# Nanobody mutations against a gamma carbonic anhydrase family protein

The target is a gamma carbonic anhydrase family protein from Aquirhabdus.

Target sequence: MLYCFEEYCPTTTVDSAETAWEGWVADSAAVIGQVRLGQSVSVWFGAVIRGDNALIEIGDFSNIQENSVLHTDAGITLSIGQYVTVGHQVTLHGCQIGDNSLIGINAVILNHAVIGKNCIIGANALIPERMVIPDNSIVMGSPGKIVKPASEAVEAMIRMSALHYAEHCKRFKTGLRIHTFE

Starting nanobody, numbered sequentially along the chain: QVQLQESGGGLVQAGGSLKLSCTASGLTIEYFLMGWFRQIARKKREFVASIEGLSGSTNYLDSVKGRFIISRDDAKNTLYLQMNSLKPEDTAVYYCAASFVGSLPGRPGEYFYWGQGTQVTVSS

Predicted starting complex, target first:
Amino acid sequence: MLYCFEEYCPTTTVDSAETAWEGWVADSAAVIGQVRLGQSVSVWFGAVIRGDNALIEIGDFSNIQENSVLHTDAGITLSIGQYVTVGHQVTLHGCQIGDNSLIGINAVILNHAVIGKNCIIGANALIPERMVIPDNSIVMGSPGKIVKPASEAVEAMIRMSALHYAEHCKRFKTGLRIHTFE
Amino acid sequence: QVQLQESGGGLVQAGGSLKLSCTASGLTIEYFLMGWFRQIARKKREFVASIEGLSGSTNYLDSVKGRFIISRDDAKNTLYLQMNSLKPEDTAVYYCAASFVGSLPGRPGEYFYWGQGTQVTVSS
Repeated sequence: MLYCFEEYCPTTTVDSAETAWEGWVADSAAVIGQVRLGQSVSVWFGAVIRGDNALIEIGDFSNIQENSVLHTDAGITLSIGQYVTVGHQVTLHGCQIGDNSLIGINAVILNHAVIGKNCIIGANALIPERMVIPDNSIVMGSPGKIVKPASEAVEAMIRMSALHYAEHCKRFKTGLRIHTFE
Repeated sequence: QVQLQESGGGLVQAGGSLKLSCTASGLTIEYFLMGWFRQIARKKREFVASIEGLSGSTNYLDSVKGRFIISRDDAKNTLYLQMNSLKPEDTAVYYCAASFVGSLPGRPGEYFYWGQGTQVTVSS
């Protein structure tokens, strides 16, 4: 569901009458207020994106998977680049995530943290406030530590993930229907 | 285009061993979540084992733990399943599967690339 809050409604980055927004927001997801969705962004079941304090922006071909929570504080833009995969049950709070990065299941990234381009944040990792992860980093643990550089093969894998979800959501957009047991 | 090709299936007596292989092209298994699943006729695919590309962490179905060993050879881009102490209930079609890192290892719906399967038959 897309929700306006006060004067703010979710928007897309597609501003041409000739180009349709090709993304998808699951009915059970909540996208609220000052949220800007890029082209081909998908928001999956139970995800909450609450733009009530500041802007939340999500770049093209990014996916926000099931039960993930995106929120921020006043004065702090939460930004997600292009081709980003946000895994299940991730908490993003007031952070910046560079292009072509993957955030593993149940990871937590806190205010003013900066994740560079082509990074992997491992499952269940904690990125504390203000921590800066350089481009091409693989991070694991709680608190997060850089364990090795991300190679071109890692970059390609993350791109495959982003493109997969951008295509996969089209099947849900047209093939999903309510079922009732008698 | 991603392709996963299983080999090494066959007929074996109870208590015997088999080693399955899965050769990948179009992806680098070192950076993926790799899994083995099995399917008994007309039943759901069952998780068998997984290896996480980055951490090397392994997971096993409880009933195969201690008998089956998942491994990989990154230079050959090949995943293995060493199956020891085989039982008749291990009879199934075995599938190699791949997903992106950060996915849930035991869920077949989390895997987006699949092989064609190889038959393992364990005679009593």

All structures and outcomes here are computed rather than measured, with each effect drawn from a comparison of how predicted interfaces score.

## L104F

The CDR3 mutation L104F is predicted to be harmless but brings no gain. Leucine lies against target H88 and I105, whereas phenylalanine keeps only H88. The ring seems an adequate hydrophobic substitute, and the starting design remains the parent.

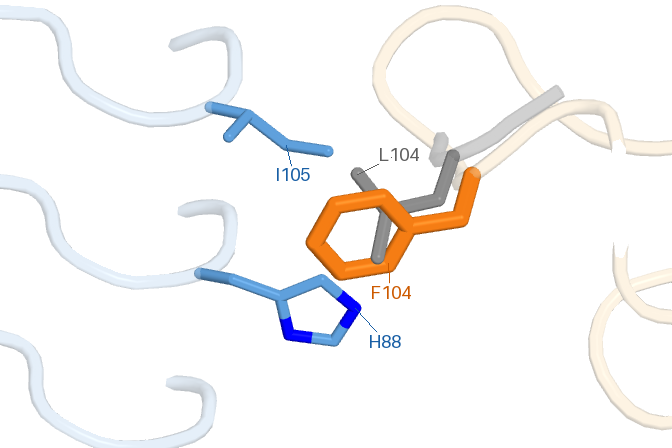
Binder mutation L104F, with the old side chain in gray, the new one in orange, and target H88 and I105 in blue. Dashes in these pictures mark polar contacts in a single prediction; some don't hold up in repeat predictions, and the text doesn't count them.

## G26D/F32N/S55Y/G102D

With G26D/F32N/S55Y/G102D, the modelled interaction gets much weaker, and the nanobody cannot be placed reliably. In the parent, F32 rests on target M157 and M160, S55 meets target M140, and both glycines only graze the surface. Losing an aromatic partner for the methionines, or bringing a charge near target I105, could be costly, but the effects cannot be separated. The parent is kept.

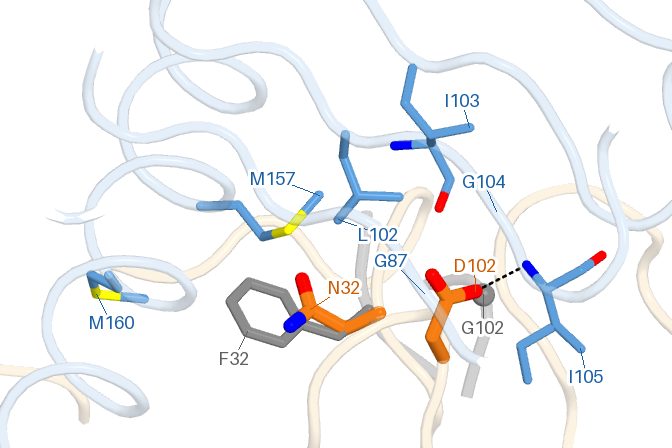
Binder mutations G102D and F32N, with target residues including G104, I105, M157 and M160.

## Y31V/V101L/G106R/F112H

The mutant Y31V/V101L/G106R/F112H is superior by the score and becomes the parent. In CDR1, V31 gives up tyrosine's hydrogen bond to target S151 but adds M157 to its contacts with A153 and V154, a nonpolar helical patch suited to valine. In CDR3, H112 stays against target H164 and adds a hydrogen bond that phenylalanine cannot make.

Binder L101 only brushes target Q65, L102 and Y165, where valine packed against L102 and M157. Binder L104 loses target H88, and position 106 has no lasting contact before or after. Positions 31 and 112 are plausible sources of the gain, though neither is tested alone.

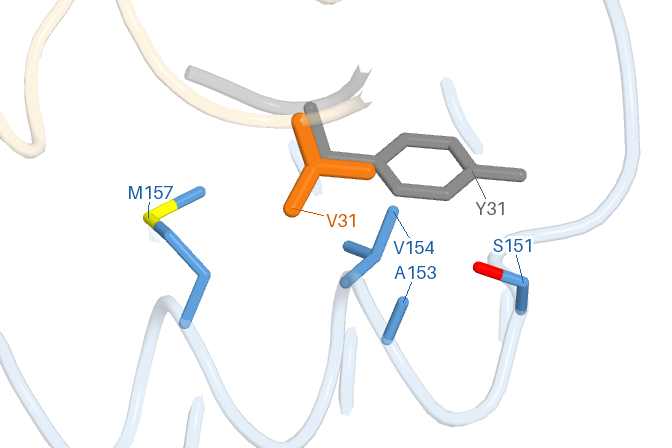
Binder mutation Y31V beside target S151, A153, V154 and M157.

## L54F/E110R

L54F/E110R is expected to hurt considerably. In CDR2, L54 touches target I120, and phenylalanine extends this to I138, V154 and M157. In CDR3, R110 forms a hydrogen bond with target H88, which glutamate scarcely reaches in this parent. These added contacts do not explain the loss, and neither mutation is retained.

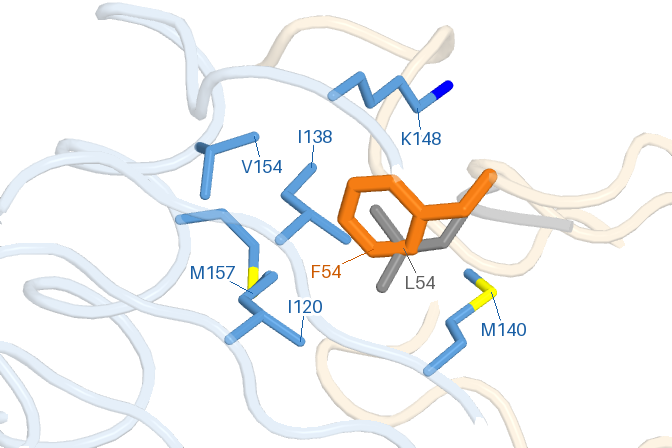
Binder mutation L54F among target I120, I138, M140, K148, V154 and M157.

## H112D/Y113R

The pair H112D/Y113R is predicted to be very harmful and yields no dependable binding geometry. Parent H112 packs and hydrogen-bonds with target H164, while Y113 covers target M160. Exchanging both rings for charged groups probably removes support along this helix, so the parent stands.

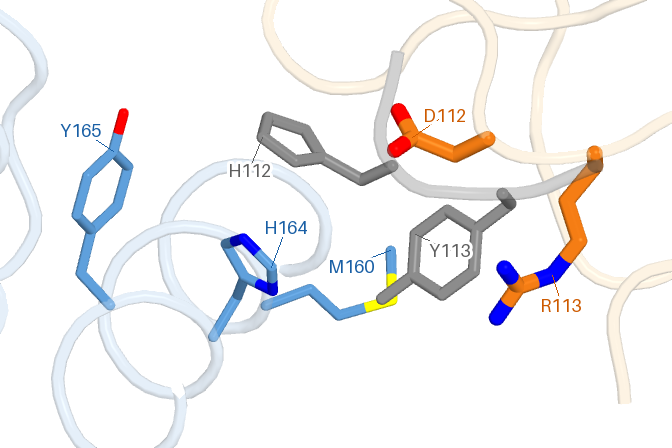
Binder mutations H112D and Y113R near target M160, H164 and Y165.

## F100L

F100L alone makes the modelled interaction far weaker. In the parent, this CDR3 phenylalanine spans target M157, M160, S161 and H164 on successive helical turns; with leucine, no trustworthy pose emerges. Since leucine is also hydrophobic, the ring's size and flat shape appear to matter. F100 is retained.

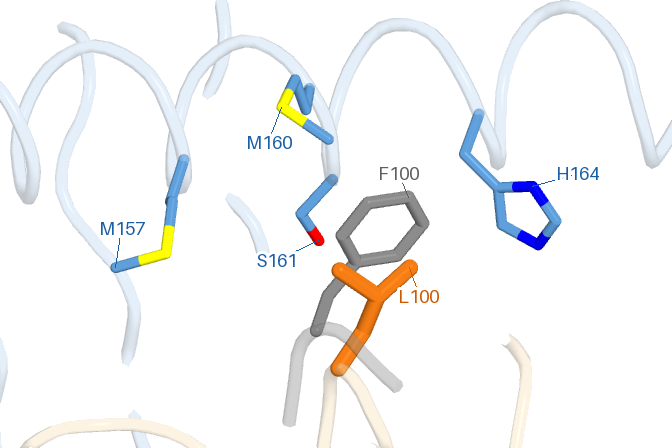
Binder mutation F100L with target M157, M160, S161 and H164.

## V31F/F100Q/S103W/H112S

By the score, V31F/F100Q/S103W/H112S is far inferior, and its placement is uncertain. It removes the binder's F100 and H112 rings from the target helix, enlarges V31 beside target A153, V154 and M157, and puts tryptophan where S103 skims target I105. Given the F100L result, losing phenylalanine could be enough, although the other mutations may contribute. None is carried forward.

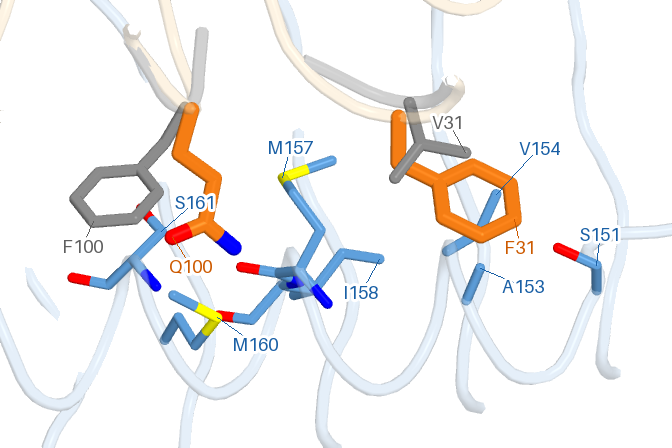
Binder mutations F100Q and V31F, laid onto the parent's pose, with target residues including A153, V154, M157, M160 and S161.

## F100Y

F100Y is expected to hurt. Tyrosine preserves the packing against target M157, M160, S161 and H164 and adds a hydrogen bond to the M160 backbone. Keeping the ring may explain why the loss is smaller than with leucine, while the new bond may not repay the cost of removing water from the hydroxyl. The parent keeps phenylalanine.

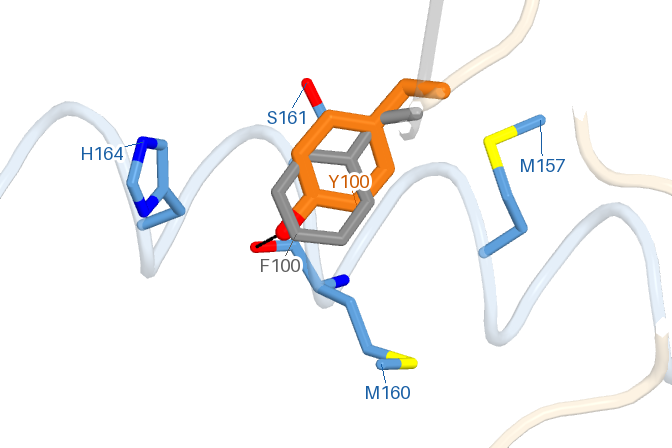
Binder mutation F100Y against target M157, M160, S161 and H164.

## G102A

With G102A, the modelled interaction gets stronger. Glycine makes only glancing contact with target I105, whereas alanine settles against target L102. Its methyl group offers a small nonpolar surface to that leucine and may also restrict the flexibility of CDR3. This mutant becomes the parent.

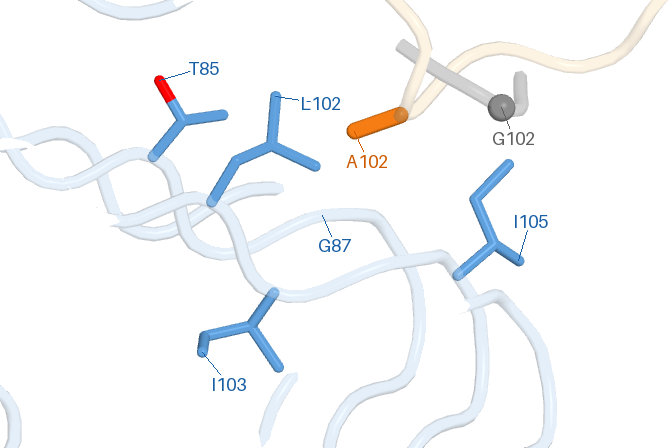
Binder mutation G102A, with the old binder laid onto the new pose, near target T85, G87, L102, I103 and I105.

## S103G/P108A

S103G/P108A is predicted to be helpful and is carried forward. Neither position contributes much directly: binder residue 103 trades a faint contact with target I105 for one with A123, and residue 108 has no stable partner in either form.

The larger changes lie elsewhere. Binder L101 shifts from target M157 onto L102 and I105, and binder H112 gains a hydrogen bond to target Y165. Meanwhile, binder L54 loses target V154, and A102 loses its packing on target L102. Adding glycine and removing proline both free the backbone, which may let CDR3 settle differently.

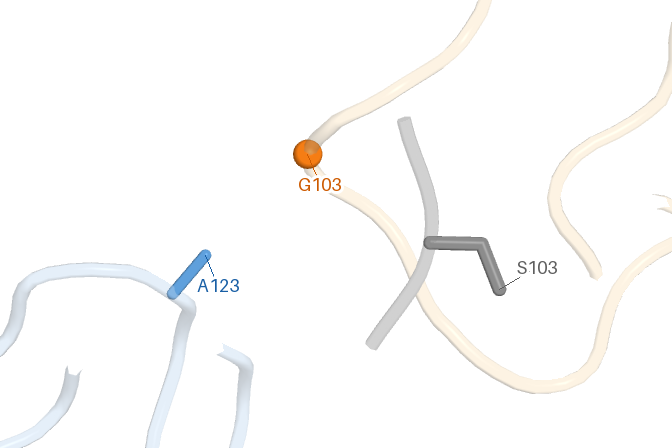
Binder mutation S103G near target A123, with the old binder laid onto the new pose.

## F100L/A102L/H112Y/Y113F

The combination F100L/A102L/H112Y/Y113F is expected to hurt badly, and no reliable complex is obtained. It alters the binder's partners for target H164, Y165 and M160, and enlarges A102 close to target I105 and A123. Because F100L was already very damaging alone, little can be concluded about the other three mutations. The parent is unchanged.

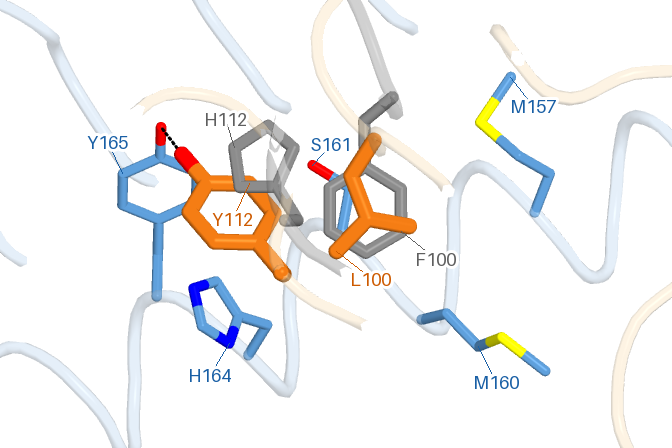
Binder mutations F100L and H112Y with target M157, M160, S161, H164 and Y165.

## S55V/L101I/L104Y/H112G

For S55V/L101I/L104Y/H112G, the modelled interaction gets much weaker. Binder V55 still meets target M140, now joined by binder L54, and Y104 keeps target I105 while adding a hydrogen bond to Q89. However, I101 holds target I105 without L102, G112 loses target H164 and Y165, and neighbouring Y113 comes off target M160. These losses plausibly outweigh the additions, and the mutant is set aside.

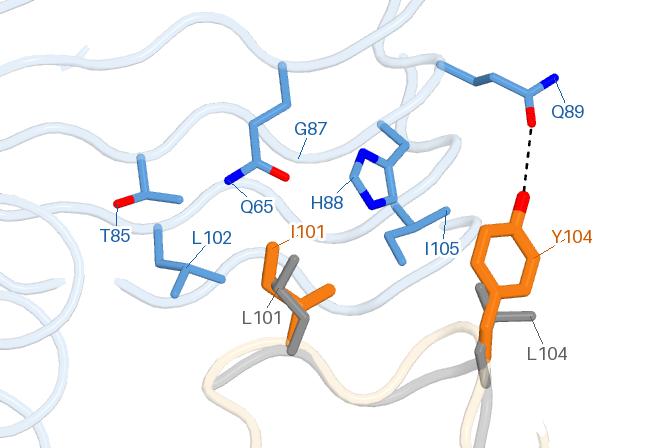
Binder mutations L101I and L104Y with target residues including H88, Q89, L102 and I105.

## Y113W

Y113W is inferior by the score. Both rings lie against target M160, so the contacts offer no clear explanation, although the bulkier tryptophan may fit less comfortably. Tyrosine stays.

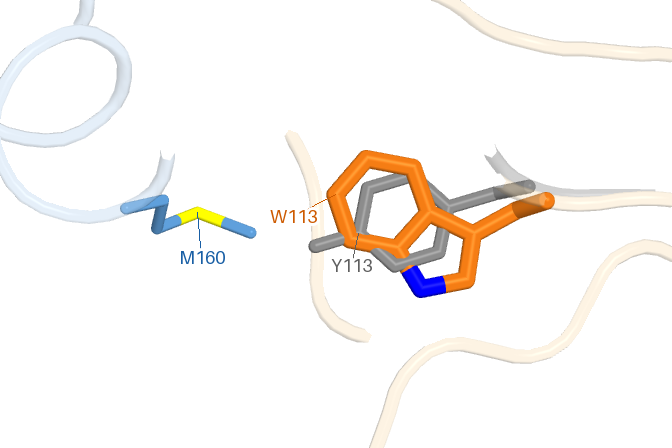
Binder mutation Y113W beside target M160.

## L101V/L104A

L101V/L104A is predicted to be harmful. Binder V101 retains target I105 but loses L102, and A104 hardly reaches target I105, on which leucine rested. Shortening both side chains probably leaves this hydrophobic patch less well covered. The parent keeps both leucines.

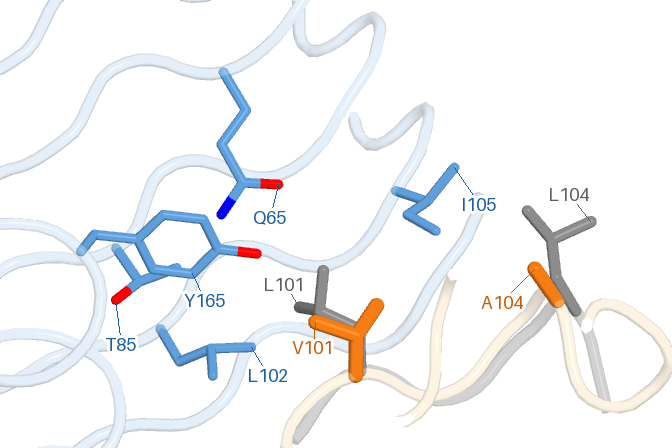
Binder mutations L101V and L104A with target Q65, T85, L102, I105 and Y165.

## V31Y/G103S/L104R/G109S

The mutant V31Y/G103S/L104R/G109S is far inferior by the score. Binder Y31 keeps target A153 and V154 but loses M157, and R104 lies on target H88 instead of I105. Binder S103 grazes target I105 rather than A123, while position 109 still lacks a steady partner.

Binder L101 also moves from target L102 and I105 back to M157. Binder L54 exchanges a backbone hydrogen bond with target K148 for packing on M140, and H112 gains a hydrogen bond to target H164. Uncovering the L102 and I105 patch may explain the decline, but no single mutation can be blamed. The parent is retained.

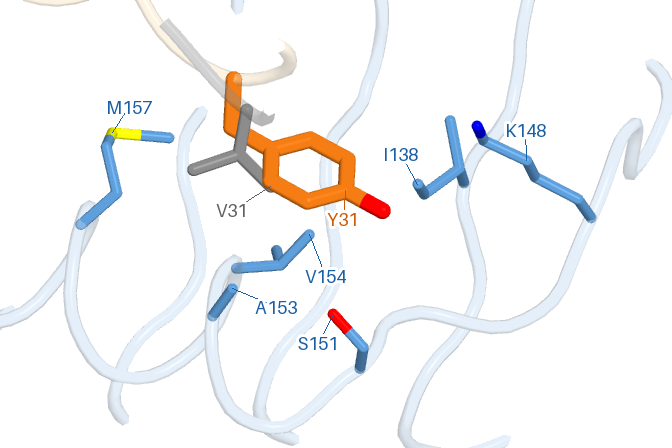
Binder mutation V31Y with target I138, K148, S151, A153, V154 and M157.

## Y31V/V101L/G102A/S103G/G106R/P108A/F112H

The best design overall combines these seven mutations, and its modelled interaction is much stronger than that of the starting nanobody, with a confidently predicted interface.

Final sequence: QVQLQESGGGLVQAGGSLKLSCTASGLTIEVFLMGWFRQIARKKREFVASIEGLSGSTNYLDSVKGRFIISRDDAKNTLYLQMNSLKPEDTAVYYCAASFLAGLPRRAGEYHYWGQGTQVTVSS

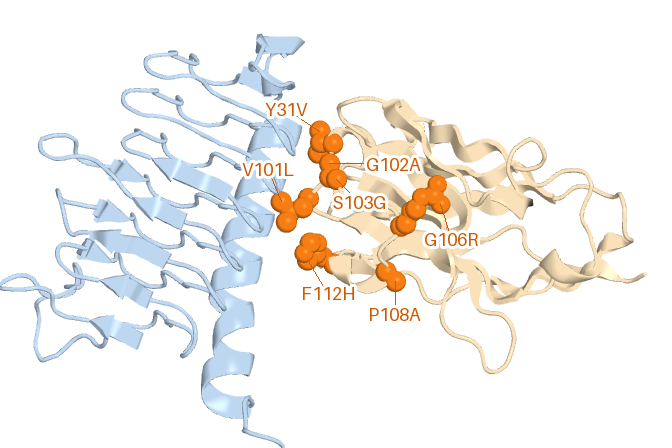
The final complex, with the target in pale blue, the binder in pale orange, and side chains that differ from the start as orange spheres.

## What the target wants from a binder

The predictions favor nonpolar coverage of the target's helical surface from A153 to Y165. Binder F100 is the clearest requirement, since both leucine and tyrosine fall short. Around it, the favored design places compact V31 on target A153, V154 and M157, aromatic F32 on the methionines, and Y113, preferred to tryptophan, on target M160. Binder H112 supplies a polar ring for target H164 and Y165, though the evidence for positions 31, 32 and 112 comes only from combined mutations.

At target L102 and I105, the predictions favor leucine at binder position 101 and a sizeable hydrophobic residue at 104, with small A102 and G103 between them and A108 further along the loop. Binder L54 covers target I120 and I138, and E110 hydrogen-bonds to target H88.

The predictions disfavor replacing F100, shortening both CDR3 leucines, and combinations that introduce charge at packed positions. Extra contacts or hydrogen bonds do not ensure a stronger modelled interaction, while small changes that appear to reseat the loop can produce one.